The target is the MGS-like domain of the large chain of carbamoyl phosphate synthase from Clostridium perfringens, an enzyme that makes a precursor of pyrimidines and arginine. The binder is a nanobody of 120 residues, numbered here straight along the chain.

Target sequence: MYTGDKGKTILATIKKHDKKEFMELSKDLDKLGYNFIATTGTANELREAGIDAKEVRRIGEESPNIMDLIKNKEIDLVVNTPTKANDSKRDGFHIRRAAIERNIGVMTSLDTLKALVELQKEGAHNRELEVFNLI

Starting design: QVQLVETGGGLVQAGGSLRLSCAASGNNFVNYRMGWFRQAPGKQRELVAAIGRFGSTKYADSVKGRFTISRDNTKGSVYLQMNSLKPEDTAVYYCAASTVGLEEEAFKYWGRGTQVTVSS

Folding the sequences together gives this model.
Amino acid sequence: MYTGDKGKTILATIKKHDKKEFMELSKDLDKLGYNFIATTGTANELREAGIDAKEVRRIGEESPNIMDLIKNKEIDLVVNTPTKANDSKRDGFHIRRAAIERNIGVMTSLDTLKALVELQKEGAHNRELEVFNLI
Amino acid sequence: QVQLVETGGGLVQAGGSLRLSCAASGNNFVNYRMGWFRQAPGKQRELVAAIGRFGSTKYADSVKGRFTISRDNTKGSVYLQMNSLKPEDTAVYYCAASTVGLEEEAFKYWGRGTQVTVSS
Repeated sequence: MYTGDKGKTILATIKKHDKKEFMELSKDLDKLGYNFIATTGTANELREAGIDAKEVRRIGEESPNIMDLIKNKEIDLVVNTPTKANDSKRDGFHIRRAAIERNIGVMTSLDTLKALVELQKEGAHNRELEVFNLI
Repeated sequence: QVQLVETGGGLVQAGGSLRLSCAASGNNFVNYRMGWFRQAPGKQRELVAAIGRFGSTKYADSVKGRFTISRDNTKGSVYLQMNSLKPEDTAVYYCAASTVGLEEEAFKYWGRGTQVTVSS
């Protein structure tokens, strides 16, 4: 009997410089059952890396867009690496504020995301050891 | 848990088409990643096509351009449209489901398979 485990959904808005590292972390997150929603550029790179991704429109574009997904509780974690570009800086601020107001986790650093990945890999490993050690 | 039942297999002439269907019973079909695998006699089982929760697809090079995977979340079904069939496509075809990833090791739930035979 399995009631289904809806994996956690990540909204990813990743600056160009960080995309290579993000793709490597995303492979681990995919194996952990995470789902990805991203804007066009990031979504295409996820798909090229073999990771299923839902494309979403930017803030200010026609619905449904990023803000609609946040408001509708479709996002469990926001990963937003800031940029210096004025439009992207403004969008990042609004995304992060909306997520915080709704108690959605926000990560602005890939170092923090890497730490999450390592912790969850350790948790999965410990559960396997517990099953193996049962009497 | 999900139970998977394949249908639509059979005998078809080379150059022909066939559509496989996989019915998933149980809850949460929308949360599964789905795949079609095949195994010919004396060969290792191989991934043919996979489809993610959001519709992203992946194909083996040998079937790219000829086969199309699709899913219907309302019906809880996965399909494999196979066009321009070749004798080398002869195999038992399996539907499979994964809660994590699209690698073969991630697929924990398997159907019994359906035979596809392509005659020359």

No measured affinities lie behind what follows: the structures and the binding outcomes are all computed predictions.

In its modelled pose, the starting design leans mainly on CDR1 and CDR2. The binder's R33, in CDR1, forms a salt bridge with the target's D30 and hydrogen bonds with the target's N35 and the backbone of its Y34. In CDR2, the binder's F54 lies against the target's N35, D52, A53 and K54, while the binder's S56 hydrogen-bonds to the target's D52. CDR3 adds a salt bridge from the binder's E103 to the target's K31. Each problem below changes the incumbent, meaning the best design so far.

## Design 1: G52R

Problem: Position 52 of the binder lies in CDR2. Does the G52R edit enhance binding of the binder to the target?

Solution: Yes, it is predicted to enhance binding, and by a large margin. The binder's G52 makes only slight contact with the target's D52. R52 rests against that residue and forms a salt bridge with the target's D30. A positive charge placed near acidic residues probably helps, but the whole pose also shifts, so this one contact may not explain all of the gain. The G52R design becomes the incumbent.

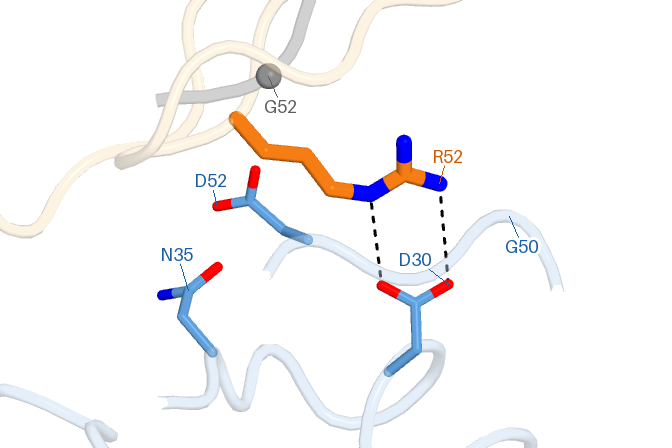
Close-up of the G52R edit, with the old side chain in gray, the new one in orange and the target's D30, N35, G50 and D52 in blue. Only one of the repeated predictions is pictured each time, with dashes for its possible hydrogen bonds; the text follows the consensus of the predictions, so the two can differ.

## Design 2: F54W

Problem: F54 also sits in the binder's CDR2. Is binding to the target enhanced by the F54W edit?

Solution: No, it is predicted to be diminished. In the incumbent, the binder's F54 touches the target's T9, N35, I37, D52, A53 and K54. W54 keeps the last four but loses T9 and N35, and the binder's R33 drops its hydrogen bond to N35. Tryptophan is aromatic too, so its larger size is the likelier problem. The incumbent stays.

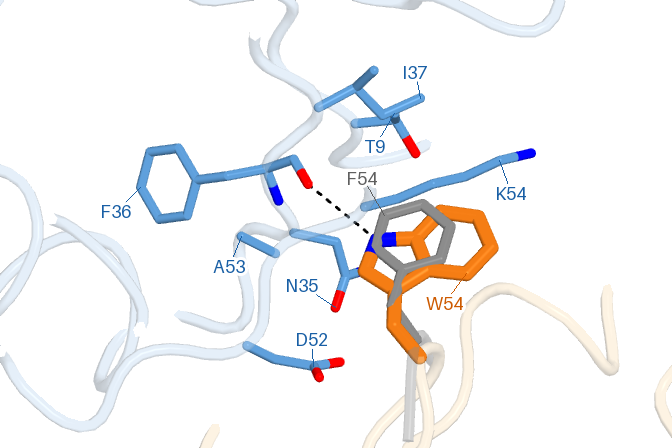
Close-up of the F54W edit, with the target's T9, N35, F36, I37, D52, A53 and K54.

## Design 3: R33Y

Problem: R33 is the binder's CDR1 arginine. Summarise the binding consequence of the R33Y edit for the target.

Solution: Strongly reduced binding is predicted. In the incumbent, the binder's R33 pairs with the target's D30, hydrogen-bonds to N35 and to the backbones of D30 and Y34, and lies against G33. With Y33 the model settles on no dependable arrangement, so there are no new contacts to compare. Tyrosine has no positive charge to offer D30, which may be much of the trouble. The incumbent is unchanged.

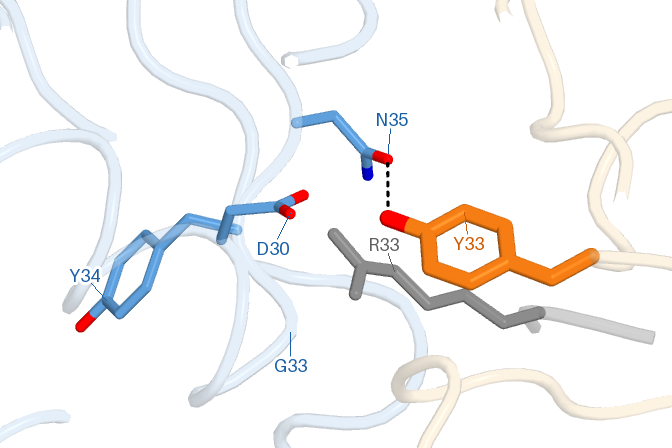
Close-up of the R33Y edit, with the target's D30, G33, Y34 and N35.

## Design 4: G101T

Problem: G101 belongs to the binder's CDR3. Does the G101T edit bind the target more tightly than the incumbent does?

Solution: No, far less tightly, according to the prediction. The binder's G101 only grazes the target's K31 and G33, whereas T101 settles against K31. The binder's R33 and R52 even gain hydrogen bonds to the backbones of the target's G33 and G50, while the binder's T99 loses its contact with G4. The contacts do not explain so large a loss. Glycine allows backbone shapes that threonine does not, which may matter here. The incumbent is kept.

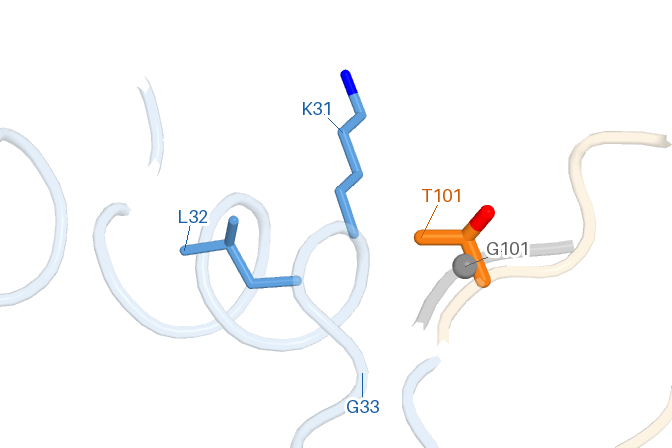
Close-up of the G101T edit, with the target's K31, L32 and G33.

## Design 5: S56T

Problem: S56 lies near the end of the binder's CDR2. Would S56T strengthen how the binder grips the target?

Solution: Yes, it is predicted to strengthen binding. The binder's S56 bonds to the target's D52 through both its backbone and its side chain, and rests against it. T56 keeps all of this and also touches the target's G50. Threonine has the same hydroxyl group as serine plus a methyl group, and that small extra surface may account for the gain. The S56T design, which still carries R52, is the new incumbent.

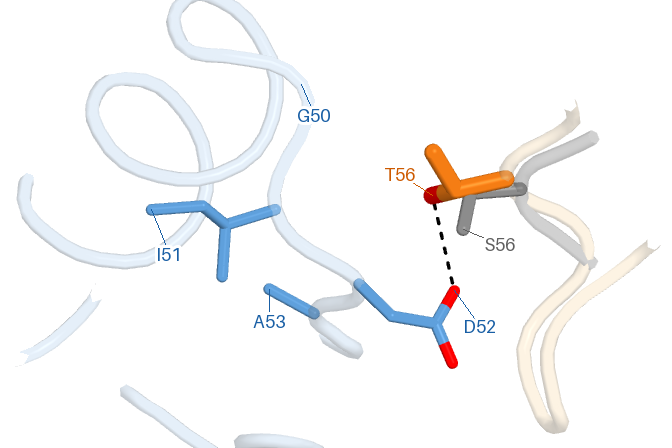
Close-up of the S56T edit, with the target's G50, I51, D52 and A53.

## Design 6: Y109H

Problem: Y109 sits at the far end of the binder's CDR3. Does the Y109H edit enhance binding of the binder to the target?

Solution: No, binding is predicted to be essentially unaltered. The binder's Y109 hydrogen-bonds to the target's D5, and H109 makes no lasting contact with the target. Meanwhile the binder's N28, in CDR1, gains a hydrogen bond to the backbone of the same D5. One polar contact may roughly stand in for the other. With no gain to carry forward, Y109 remains.

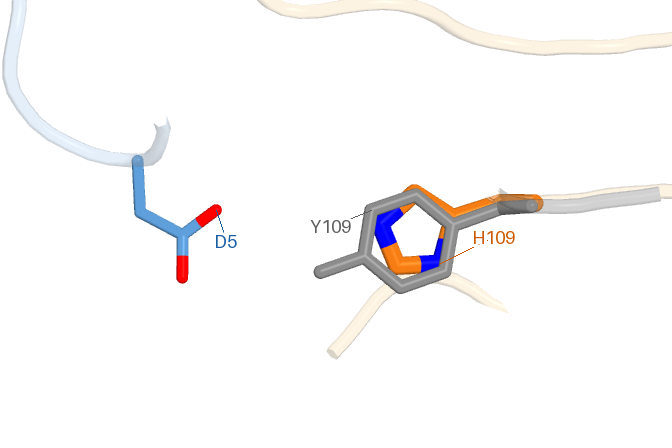
Close-up of the Y109H edit, with the target's D5.

## Design 7: V100G

Problem: V100 is in the binder's CDR3, next to G101. Is binding to the target enhanced by the V100G edit?

Solution: Yes, it is predicted to be enhanced. The binder's V100 rests against the target's L32, while G100 makes only light contact with K8, L32 and G33. Elsewhere, the binder's N28 gains a hydrogen bond to the backbone of the target's D5, and the binder's Y109 now lies against D5. Losing a side chain does not obviously explain a gain, though the smaller residue may let the loop sit more comfortably. The V100G design, with R52 and T56, becomes the incumbent.

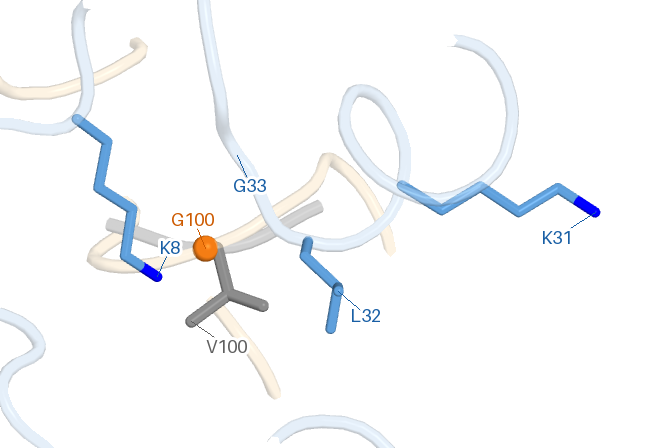
Close-up of the V100G edit, with the target's K8, K31, L32 and G33.

## Design 8: R52T

Problem: Position 52 in the binder's CDR2 now holds arginine. Summarise the binding consequence of the R52T edit for the target.

Solution: Reduced binding is predicted. The binder's R52 forms a salt bridge with the target's D30 and rests against D52. T52 still touches D52 and adds a hydrogen bond to it, but no longer reaches D30. Threonine is shorter and uncharged, so the lost charge pairing is a plausible cause. R52 stays in the incumbent.

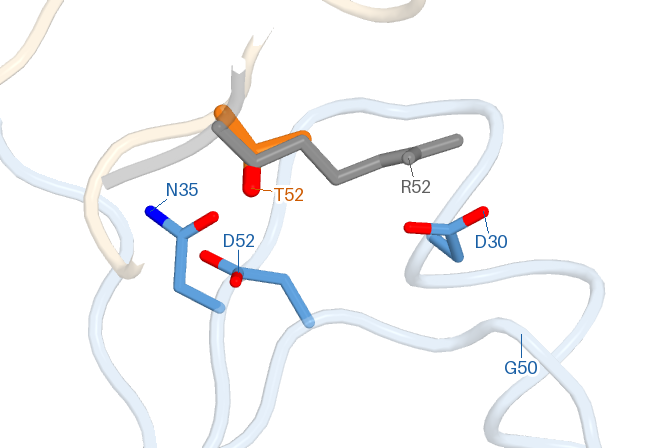
Close-up of the R52T edit, with the target's D30, N35, G50 and D52.

## Design 9: F54L

Problem: Return to F54 in the binder's CDR2. Does the F54L edit bind the target more tightly than the incumbent does?

Solution: No, much less tightly, by prediction. L54 keeps the target's N35, D52, A53 and K54 but gives up the T9 and I37 that the binder's F54 also touches. Hydrogen bonds from the binder's N28 and Y32 to the target's D5, and from its R33 to N35, are lost too. Leucine is greasy but smaller and not aromatic, so it probably fills this site less well. The incumbent holds.

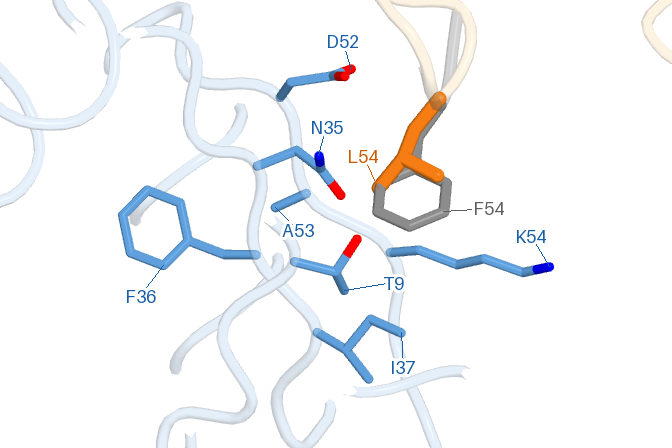
Close-up of the F54L edit, with the target's T9, N35, F36, I37, D52, A53 and K54.

## Design 10: R33Q

Problem: In the binder's CDR1, would R33Q strengthen how the binder grips the target?

Solution: No, it is predicted to weaken the grip severely. Q33 keeps the hydrogen bond to the target's N35 and makes one to the backbone of G33, but the salt bridge with D30 is gone. The binder's R52 gains a hydrogen bond to the backbone of the target's Y34, and its N28 loses the one to D5. Glutamine is polar but neutral, which suggests that hydrogen bonding alone cannot replace the charge. R33 stays.

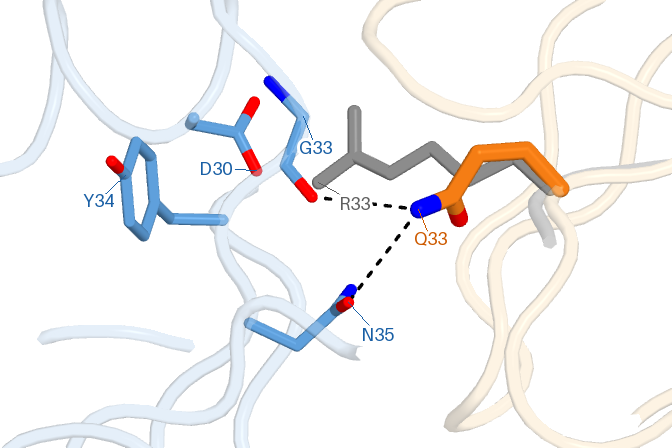
Close-up of the R33Q edit, with the target's D30, G33, Y34 and N35.

## Design 11: G55T

Problem: G55 lies between F54 and T56 in the binder's CDR2. Does the G55T edit enhance binding of the binder to the target?

Solution: No, it is predicted to reduce binding. The binder's G55 offers a backbone hydrogen bond to the target's D52, and T55 offers the same one. Nothing else in the modelled interface changes notably, so the contacts do not explain the loss. The incumbent keeps its glycine.

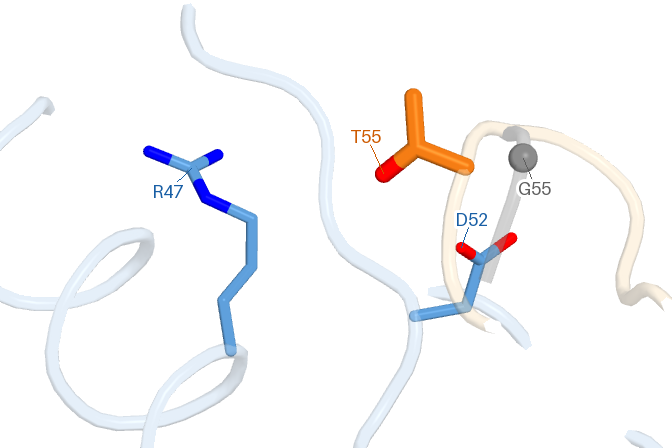
Close-up of the G55T edit, with the target's R47 and D52.

## Design 12: T56S

Problem: This edit puts serine back at position 56 of the binder's CDR2, now alongside R52 and G100. Is binding to the target enhanced by T56S?

Solution: No, it is predicted to be diminished. S56 makes the same kinds of contact with the target's D52 as T56 does: a backbone hydrogen bond, a side-chain one and close packing. The contacts therefore show no cause. The chemical difference is threonine's methyl group, which may be worth a little here, in line with the gain from S56T. T56 remains.

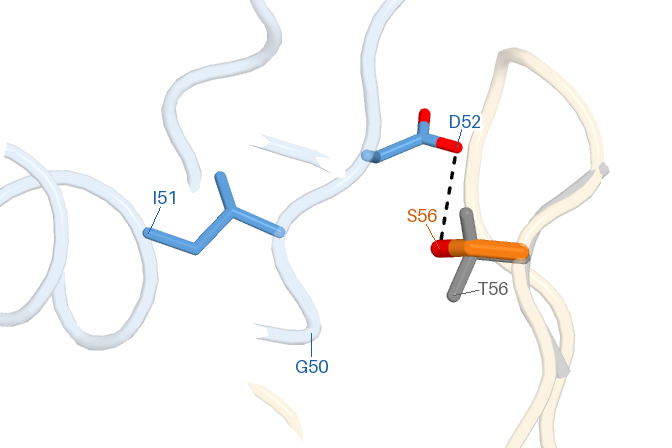
Close-up of the T56S edit, with the target's G50, I51 and D52.

## Design 13: F54E

Problem: Summarise the binding consequence for the target of the F54E edit in the binder's CDR2.

Solution: Strongly reduced binding is predicted. E54 keeps the backbone hydrogen bond to the target's D52 and still touches D52 and K54, but the contacts of the binder's F54 with T9, N35, I37 and A53 vanish. The binder's Y109 also comes away from D5. A charged side chain is a poor substitute for a greasy aromatic one, and being near the target's K54 does not appear to rescue it. The incumbent stands.

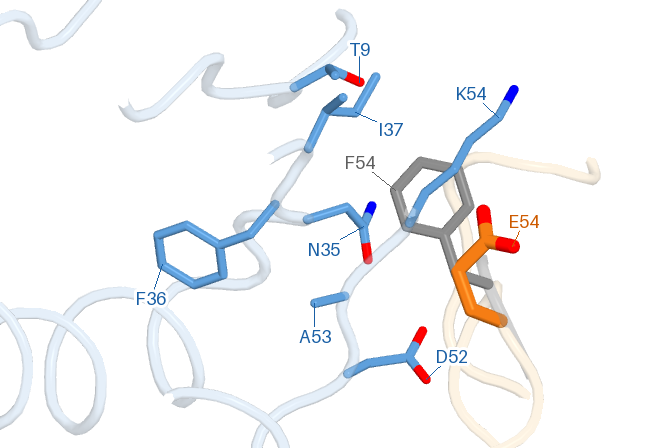
Close-up of the F54E edit, with the target's T9, N35, F36, I37, D52, A53 and K54.

## Design 14: T56H

Problem: At position 56 of the binder's CDR2, does the T56H edit bind the target more tightly than the incumbent does?

Solution: No, less tightly, the prediction says. H56 touches the target's G50 and D52 and hydrogen-bonds to the backbone of G50, but its side chain no longer bonds to D52 as T56 does. The binder's F54 also leaves T9, its G55 loses its bond to D52, and its Y109 leaves D5. Histidine's larger ring may disturb its neighbours. T56 is retained.

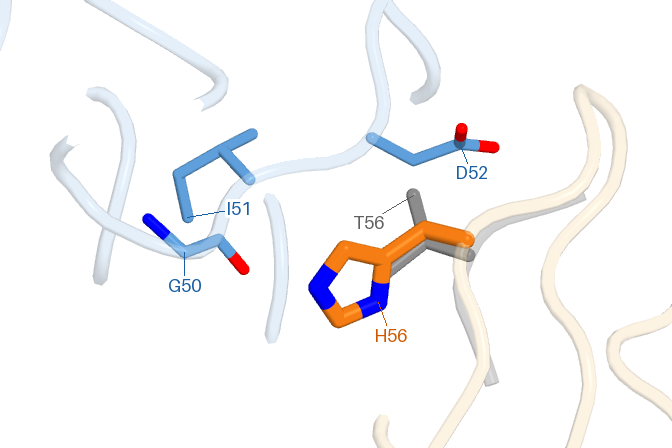
Close-up of the T56H edit, with the target's G50, I51 and D52.

## Design 15: F54V

Problem: Would F54V, in the binder's CDR2, strengthen how the binder grips the target?

Solution: No, it is predicted to weaken the grip greatly. V54 touches only the target's N35, I37 and K54, and the backbone hydrogen bond to D52 disappears. The binder's T56 picks up A53 and K54, but its R52 leaves D52, its R53 loses a hydrogen bond to T9 and its N28 loses one to D5. Valine is greasy but small, so it probably leaves much of the site uncovered. F54 stays in place.

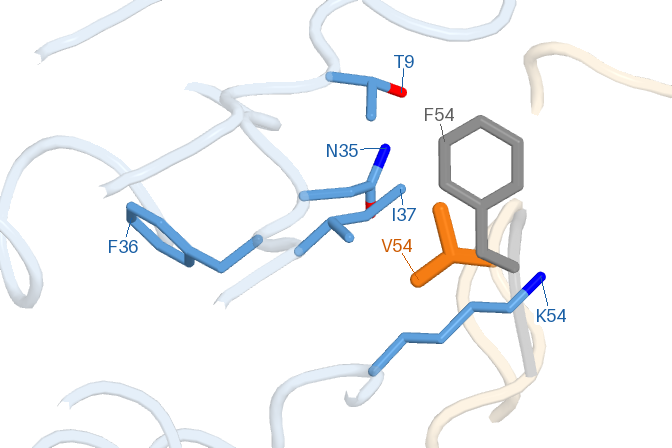
Close-up of the F54V edit, with the old binder laid onto the new pose and the target's T9, N35, F36, I37 and K54.

## Design 16: R52Y

Problem: At position 52 of the binder's CDR2, does the R52Y edit enhance binding of the binder to the target?

Solution: No, it is predicted to reduce binding. Y52 still reaches the target's D30, but with a hydrogen bond instead of a salt bridge, and it still rests against D52. The binder's F54 loses T9 and N35, and its Y109 loses D5. Tyrosine can share a hydrogen bond but carries no positive charge, which may be what D30 misses. The incumbent keeps R52.

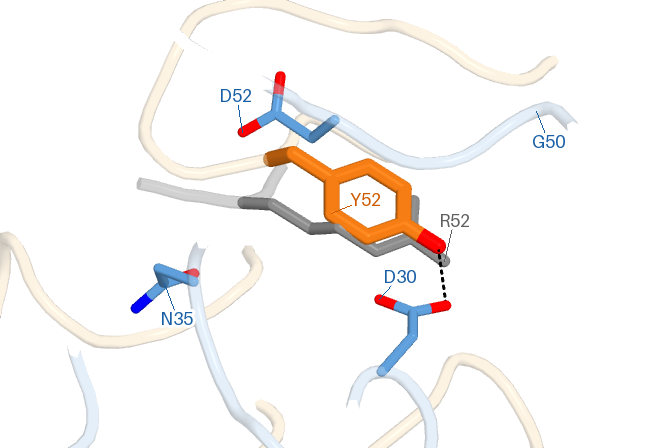
Close-up of the R52Y edit, with the target's D30, N35, G50 and D52.

## The best design

The overall best is the incumbent carrying G52R, S56T and V100G, predicted to bind far better than the starting design.

Final design: QVQLVETGGGLVQAGGSLRLSCAASGNNFVNYRMGWFRQAPGKQRELVAAIRRFGTTKYADSVKGRFTISRDNTKGSVYLQMNSLKPEDTAVYYCAASTGGLEEEAFKYWGRGTQVTVSS

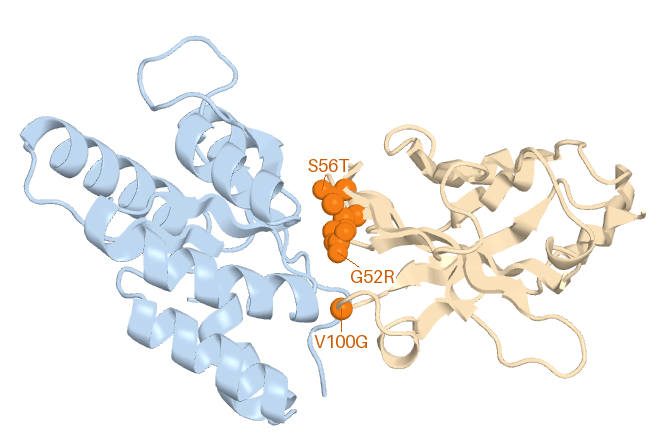
The whole final complex, with the target in pale blue, the binder in pale orange and the side chains that differ from the start as orange spheres.

## What this target wants from a binder

The predictions favor positive charge facing the target's D30. Binder position 33 wants arginine: neutral tyrosine and glutamine both fare far worse. Position 52 also favors arginine over glycine, threonine and tyrosine, even though the last two still touch D52.

Position 54 wants phenylalanine, set among the target's T9, N35, I37, D52, A53 and K54. Tryptophan is worse, and leucine, valine and glutamate are far worse; all four lose contact with T9. Avoid both shrinking this side chain and charging it.

Position 56 favors a small side chain with a hydroxyl group, close to the target's D52. Threonine beats serine in both directions tried, and histidine is worse.

Glycine is favored at positions 55, 100 and 101, each tested against only one alternative, and the contacts do not fully say why. Position 109 looks tolerant, since histidine there does about as well as tyrosine, although that was tried before V100G joined the design.